# Reading a nanobody interface, substitution by substitution

The starting design is a nanobody modelled against the helices of a TIGR00153 family protein from Magnetospira sp.

Target: MLVSVQCSSQVPDLFVALFDGNSKAVEEVRDRIFALEEEADKVKEEMRSHLPKSLLMPVNRGDLLDLLHMQDEIAGVSQDIAGFLMTRTMPPVEELKAPLIALAQKCADTCAKAGEIVALLDELVEVGFGGGEADNVHQMVHELSKIESETDRLAIEAVKVLFANEDKMGPVDVVFWNELIKWTSNLGDNAEHVGNRLLLLIAR

Starting binder: EVKLVESGGGLVQPGGSLRLSCAASGSISRLLGIGWYRQTPGKQRDLVADIQVRDLIFYGDSVKGRFTISRDNTKNTVYLQMNSLKPEDTAVYYCYGKPISLIRYWGQGTQVTVSS

Backbone model:
């Protein structure tokens, strides 16, 4: 989980470097995202291979595997965003800087919130659950949903800014920026899916 | 909240070495990243080196092969060994920590000057 959160937290830095016109910095951040995604894959494989075979686990094995997949998707989408920037040289459009960075940062915040929930649950499993900790997790997932709803709003604002400035770019550039906005928004969606799955685990 | 205090900066001749230390007031083992940025006047802070989750280490391109980052979790301290120093390495060096909340902690900075 922490690896996936660190991976997605690089996406705002990637966009800052892009809009600053610093191609060296873009490559450095991209390489960090690729290395973090590779590490996330290793963590997933390690956990799948070493997952206890005992039926006495407090958590269903299938649910753990689903969570691992969802966490890996966060790193995978981050890698796709960085890789997409390699396929075309995109001159920065100043009007898109603030909306796109705001969207990327809010999506990273959503992923970080999901990571906080997972970290709390890991601690509670080690020391045992108290009756009130389930209510805390429910509140944290509610907060996660609020943050994710804000990413939806920021995505719409970014698209509005994009179309308001379409005459400053070619039609292929408009398509490219629109796809980038969609992929960035998917980070928030995947993070909310993690939170919703964690609620199902607690309900057991 | 973690407070960070840098030490070890100073004046050194080209080709020389310095070791920076960053002492943390709390545990550094659960941070997403901890390491060093540097800033010259009028420029943005640049990544020098950091240790991220699962002990992944990243260096800025200009310092690869010359600088080595390490940490001691029992002392909550991060070190930056700087070898083969160049005048271009002259900057204020900031220790930073990145918690899961993504709001970075910054130290006060320590000056490193490389000149004859």
């Amino acid at each position: 989980m922490l690896v996936s959160v660190q991976c997605s937290s690089q996406v705002p830095d990637l966009f800052v470097a892009l809009f600053d016109g610093n191609s060296k910095a873009v490559e450095e951040v991209r390489d960090r995202i690729f290395a973090l995604e590779e590490e996330a894959d290793k963590v997933k494989e390690e956990m799948r291979s070493h997952l206890p075979k005992s039926l006495l686990m407090p958590v269903n094995r299938g649910d753990l595997l689903d969570l691992l997949h969802m966490q890996d998707e966060i790193a995978g989408v981050s890698q796709d965003i960085a890789g997409f920037l390699m396929t075309r040289t995109m001159p920065p459009v100043e009007e898109l800087k603030a909306p796109l960075i705001a969207l990327a940062q809010k999506c990273a915040d959503t992923c970080a919130k999901a990571g906080e929930i997972v970290a709390l649950l890991d601690e509670l499993v080690e020391v045992g659950f108290g009756g009130g900790e389930a209510d805390n997790v429910h509140q944290m997932v509610h907060e996660l949903s609020k943050i994710e709803s804000e990413t939806d709003r920021l995505a719409i604002e970014a698209v509005k800014v994009l179309f308001a400035n379409e005459d400053k770019m070619g039609p292929v550039d408009v398509v490219f920026w629109n796809e980038l906005i969609k992929w960035t928004s998917n980070l928030g969606d995947n993070a909310e899916h993690v939170g919703n799955r964690l609620l199902l685990l607690i309900a057991r | 909240e973690v407070k960070l205090v840098e030490s070890g900066g100073g004046l050194v001749q080209p080709g020389g070495s310095l070791r920076l230390s960053c002492a943390a007031s709390g545990s550094i083992s659960r941070l997403l990243g901890i390491g060093w940025y540097r800033q010259t006047p009028g420029k943005q802070r640049d990544l020098v080196a950091d240790i991220q989750v699962r002990d992944l280490i990243f260096y800025g391109d200009s310092v690869k092969g010359r600088f080595t980052i390490s940490r001691d979790n029992t002392k909550n301290t991060v070190y930056l060994q700087m070898n083969s120093l160049k005048p271009e390495d002259t900057a204020v060096y900031y220790c930073y920590g990145k918690p899961i909340s993504l709001i970075r902690y910054w130290g006060q900075g320590t000056q490193v000057t490389v000149s004859s």

Residues are numbered sequentially along each chain, without an antibody scheme. In CDR1, the binder's Leu32 touches target Leu2 and Gln6. CDR2 runs from target Leu2 and Gln6 across to the stretch between Arg32 and Glu46, while CDR3 reaches target Ser9, Asp13 and the helix carrying Ala112.

Every structure and binding change here is computed by a model, not measured. The baseline is the best design so far.

## Arg54Tyr and Ile100Gln

Problem: How would binding shift with Arg54Tyr and Ile100Gln?

Solution: It is predicted to weaken greatly. The mutant cannot be placed reliably. Binder Arg54 forms salt bridges with target Glu39 and Glu46, which neutral tyrosine cannot replace. Glutamine also brings polarity where Ile100 touches target Leu2, so either substitution may contribute.

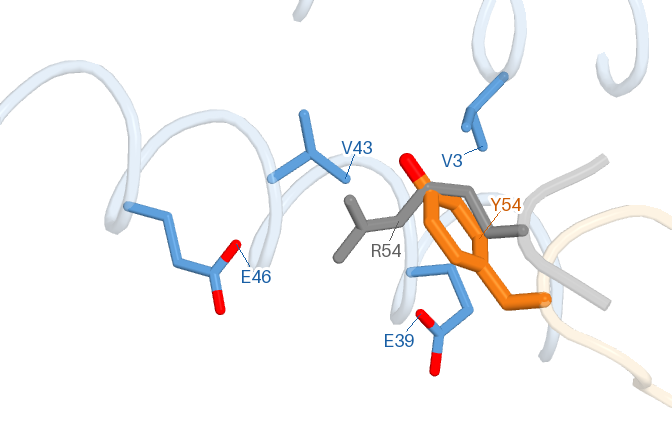
Arg54Tyr by target Val3, Glu39, Val43 and Glu46, with the old side chain gray, the new orange and target residues blue. Only one of the repeated predictions is pictured each time, with dashes for its possible hydrogen bonds; the description keeps to bonds found in a majority of the models.

## Phe58Trp and Ile103Thr

Problem: Is a Phe58Trp, Ile103Thr mutant better or worse than the baseline?

Solution: Better; predicted binding improves, and both substitutions carry forward. Like phenylalanine, Trp58 lies against target Arg32 and Ala35, where its broader ring may cover more surface. Position 103 has no steady contact either way. Binder Leu56 gains target Ala35, while Arg104 loses its salt bridge to target Asp13.

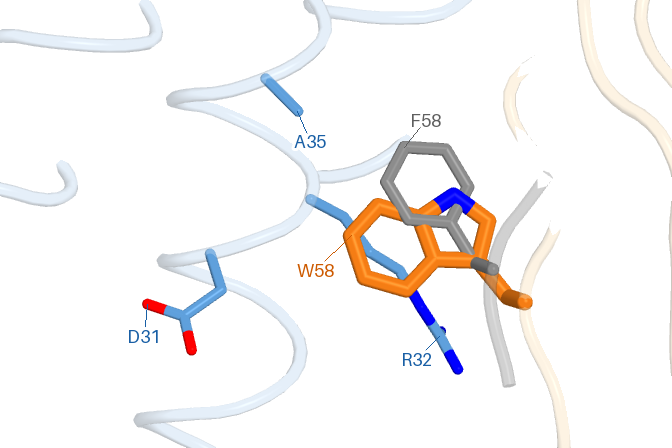
Phe58Trp by target Asp31, Arg32 and Ala35.

## Arg54Tyr and Ile100Leu

Problem: Would Arg54Tyr with Ile100Leu be favourable?

Solution: No, the prediction is strongly unfavourable, and no dependable pose emerges. Leucine keeps binder position 100 hydrophobic, so suspicion falls on losing Arg54's charge.

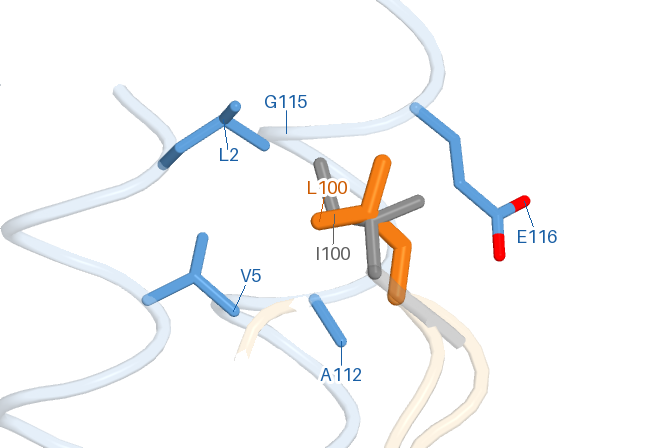
Ile100Leu by target Leu2, Val5 and Glu116.

## Gly33Ala and Arg104Gln

Problem: Say whether Gly33Ala with Arg104Gln raises binding.

Solution: It does in the model, and this becomes the baseline. The binder's new Ala33 only grazes target Gln6, and position 104 has no steady partner before or after. These contacts hardly explain the gain.

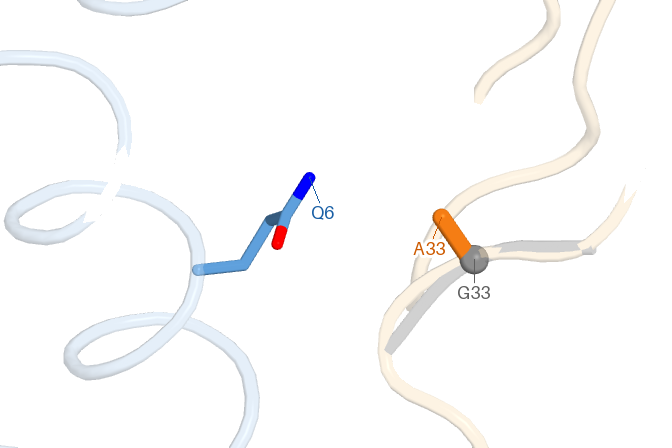
Gly33Ala by target Gln6.

## Arg54Met and Leu56Ala

Problem: Does the binder do better with Arg54Met and Leu56Ala?

Solution: No, predicted binding is far worse, and the placement is uncertain. Methionine is long but cannot pair with the target's glutamates. Alanine is probably too short to replace Leu56 against target Ala35, Leu36 and Glu39.

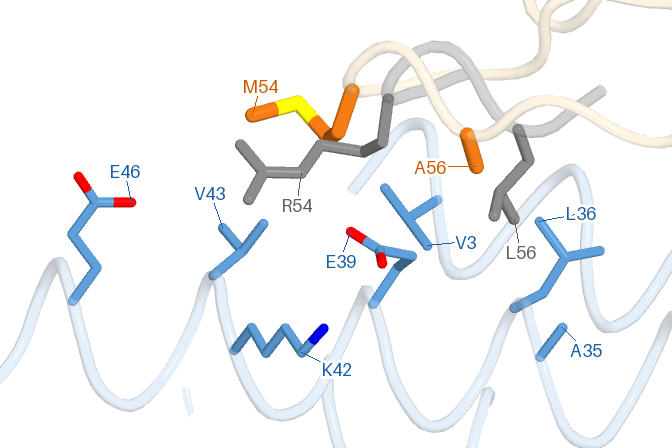
Arg54Met and Leu56Ala by target Leu36, Glu39 and Glu46.

## Leu32Tyr and Lys98Gln

Problem: What would Leu32Tyr and Lys98Gln do to binding?

Solution: It would likely weaken sharply. The model finds no convincing arrangement. Tyrosine may crowd Leu32's place against target Leu2 and Gln6, and shorter glutamine may miss Lys98's hydrogen bonds to target Gln6 and Ser9.

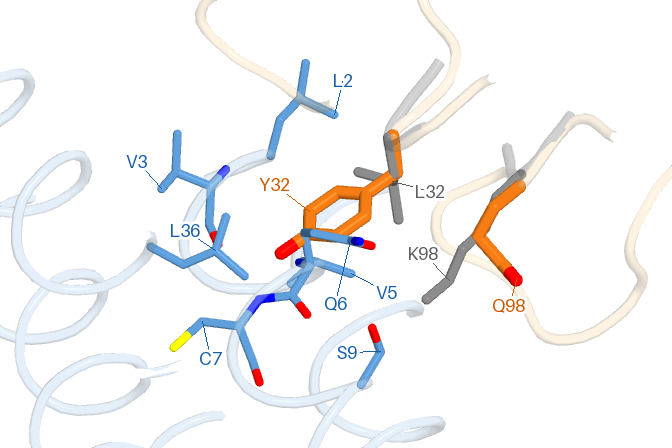
Leu32Tyr and Lys98Gln, laid onto the baseline pose, by target Leu2, Gln6 and Ser9.

## Arg54Asn and Leu56Ser

Problem: Suppose we are considering ordering Arg54Asn with Leu56Ser: better or worse?

Solution: Worse; computed binding drops steeply. Binder Asn54 hydrogen-bonds to the backbone of target Ala35 and touches Leu36 and Glu39, but the salt bridges are gone. Ser56 keeps none of leucine's contacts. The new hydrogen bond seems a poor trade for charge pairing and hydrophobic cover.

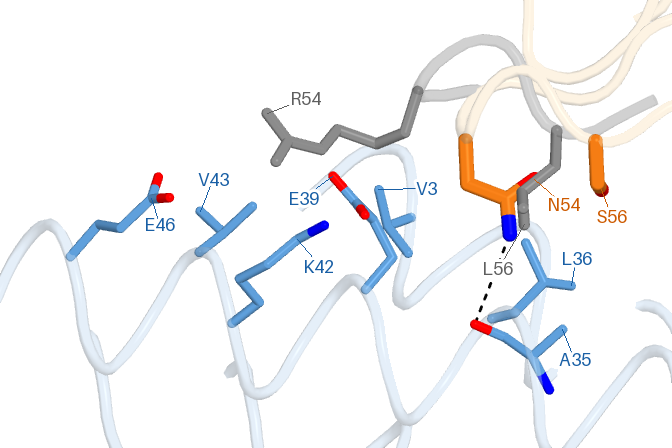
Arg54Asn and Leu56Ser by target Ala35, Leu36, Glu39 and Glu46.

## Pro99Ala and Ile100Arg

Problem: Could you say whether Pro99Ala with Ile100Arg is favourable?

Solution: Yes, it is predicted to be, and the baseline takes both. Binder position 99 stays out of steady contact. Arg100 keeps target Leu2 but gives up isoleucine's contacts with Val5, Gly115 and Glu116.

Elsewhere, target Arg32 gains a salt bridge from binder Asp50, a hydrogen bond from Gln52 and contact with Leu47, while binder Leu32 and Val53 leave target Gln6. Removing proline may let the binder settle differently, though neither substitution is tested alone.

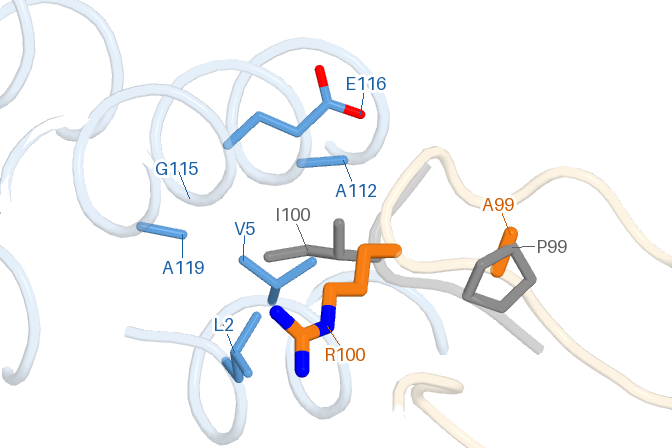
Pro99Ala and Ile100Arg by target Leu2, Val5 and Glu116.

## Ile57Lys and Arg100Leu

Problem: Say whether Ile57Lys with Arg100Leu improves binding.

Solution: It doesn't; predicted binding is flat, and the baseline stays. Binder position 57 has no steady contact either way. Leu100 keeps target Leu2 and recovers Val5, Gly115 and Glu116, so more contact need not mean a better design.

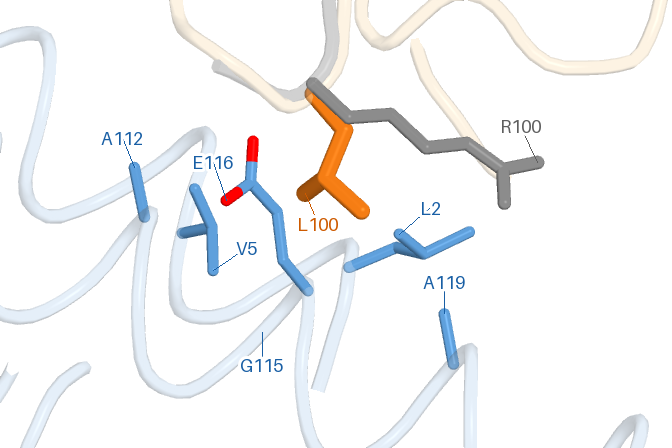
Arg100Leu by target Leu2, Val5, Gly115 and Glu116.

## Asp50Lys and Gln52Trp

Problem: Does the binder bind better with Asp50Lys and Gln52Trp?

Solution: No, it is modelled as far worse, without a trustworthy pose. Lysine would put a positive charge where Asp50 pairs with target Arg32. Bulky tryptophan is unlikely to reproduce Gln52's hydrogen bonds to target Gln6 and Arg32.

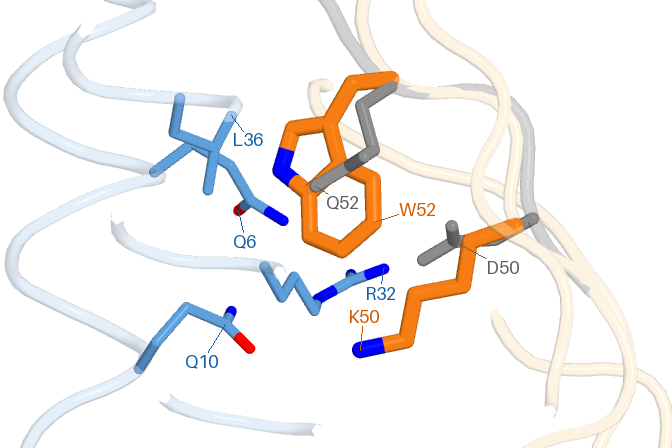
Asp50Lys and Gln52Trp, laid onto the baseline pose, by target Gln6 and Arg32.

## Tyr96Phe and Leu102Phe

Problem: How would binding respond to Tyr96Phe and Leu102Phe?

Solution: It would probably fall a long way, and the docking is unresolved. Binder Tyr96 has no steady target contact, but Leu102 nestles against target Ser9, Ala108 and Ala112. A rigid ring may fit that surface badly.

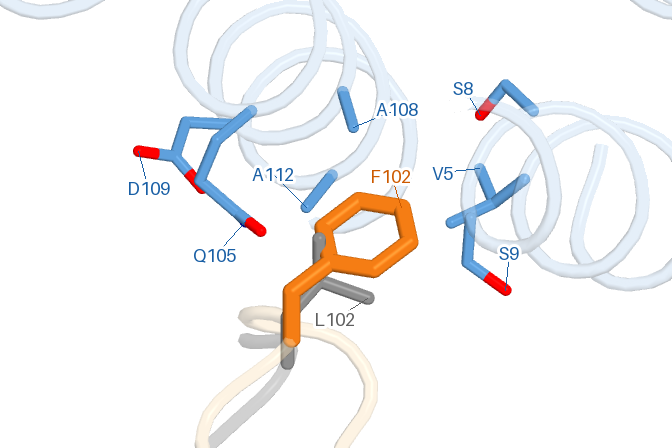
Leu102Phe by target Ser9, Ala108 and Ala112.

## Asp50His and Trp58Tyr

Problem: Would Asp50His with Trp58Tyr bind better or worse than the baseline?

Solution: Worse; predicted binding drops heavily, with no reliable placement. Histidine lacks Asp50's negative charge, and tyrosine offers a smaller ring where Trp58 now meets target Asp31 and Arg32. Both may loosen the hold on that arginine.

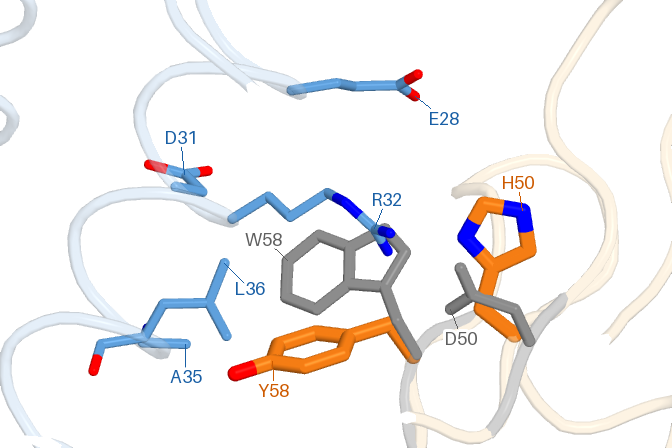
Asp50His and Trp58Tyr, laid onto the baseline pose, by target Asp31 and Arg32.

## Gln52Glu and Trp58Phe

Problem: Might Gln52Glu with Trp58Phe be a favourable change?

Solution: No, it is computed to be very unfavourable. Despite its negative charge, binder Glu52 loses the hydrogen bond to target Arg32, keeping only Gln6. Phe58 stays on target Arg32 but trades Asp31 for Ala35. Binder Asp50's salt bridge and Lys98's bond to target Gln6 also disappear, suggesting a wider disturbance.

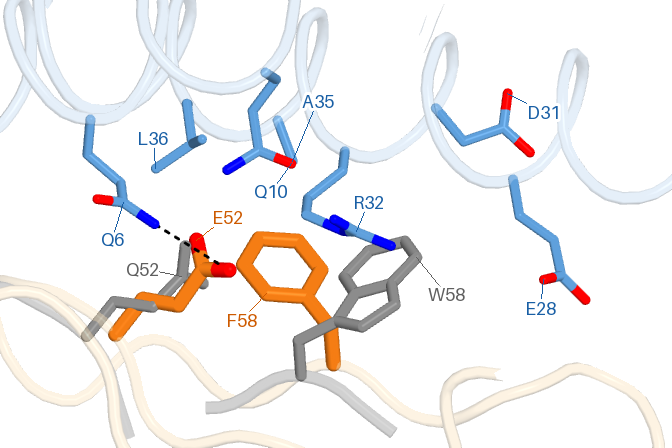
Gln52Glu and Trp58Phe by target Gln6, Arg32 and Ala35.

## Gln52Thr and Trp58Phe

Problem: Say whether Gln52Thr with Trp58Phe strengthens binding.

Solution: It doesn't; it lowers predicted binding. Binder Thr52 hydrogen-bonds to target Gln6 but seems too short to reach Arg32, which also loses binder Leu47. Phe58 again shifts toward target Ala35. The milder loss suggests that threonine is tolerated better than glutamate here.

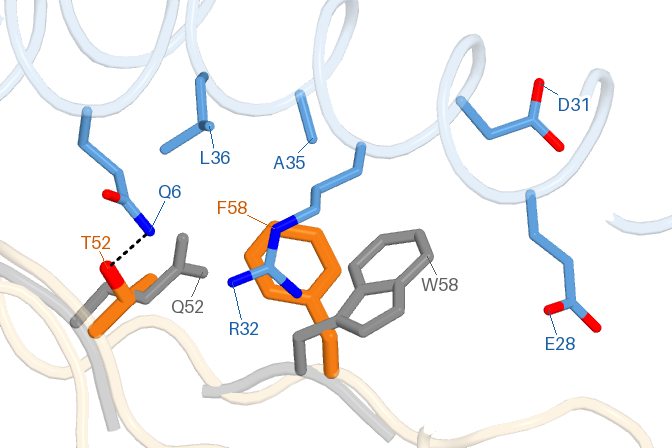
Gln52Thr and Trp58Phe by target Gln6, Arg32 and Ala35.

## Trp58Phe and Arg100Leu

Problem: Is binding better with Trp58Phe and Arg100Leu?

Solution: No, it is expected to be worse. Binder Leu100 regains target Val5, Gly115 and Glu116. Phe58 still touches target Arg32, but binder Leu47, Asp50 and Gln52 all let go of it. Since Arg100Leu made little difference alongside Ile57Lys, losing tryptophan is the likelier cause.

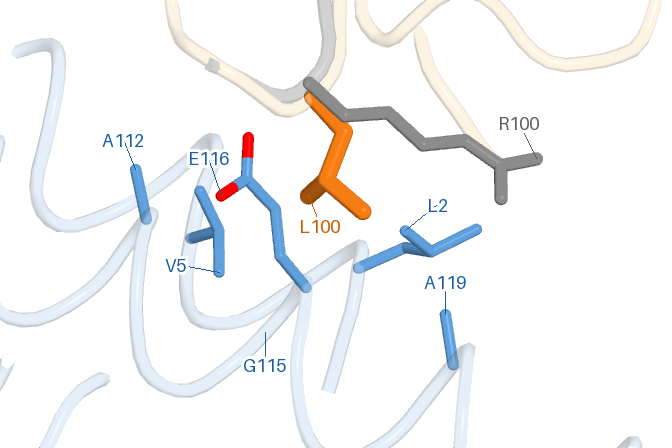
Arg100Leu by target Leu2, Val5, Gly115 and Glu116.

## What this target wants

The best design carries Gly33Ala, Phe58Trp, Pro99Ala, Ile100Arg, Ile103Thr and Arg104Gln. It is predicted to bind far better than the start, with a confidently modelled interface.

Final binder: EVKLVESGGGLVQPGGSLRLSCAASGSISRLLAIGWYRQTPGKQRDLVADIQVRDLIWYGDSVKGRFTISRDNTKNTVYLQMNSLKPEDTAVYYCYGKARSLTQYWGQGTQVTVSS

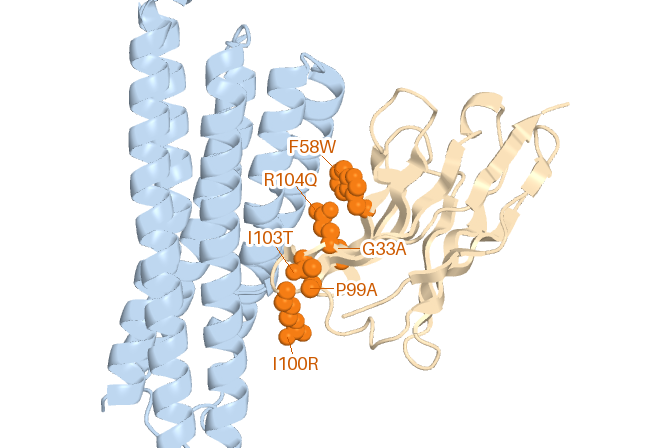
The final complex, target pale blue and binder pale orange, with side chains that differ from the start as orange spheres.

Substitutions come in pairs, so individual roles remain inferences. The predictions favor a long, positive Arg54 facing target Glu39 and Glu46. Around target Arg32 they favor an acidic Asp50, a broad Trp58 and a neutral Gln52 that also hydrogen-bonds to target Gln6. Binder Lys98 supplies hydrogen bonds to target Gln6 and Ser9.

Leucines at binder positions 32, 56 and 102 suit target Leu2, Leu36 and the Ala108 to Ala112 patch, respectively. Position 100 appears to accept arginine or leucine.

The predictions argue against removing the binder's charges at 50 and 54, replacing Gln52 or Lys98, shrinking 56 or 58, and putting aromatic rings at 32 or 102.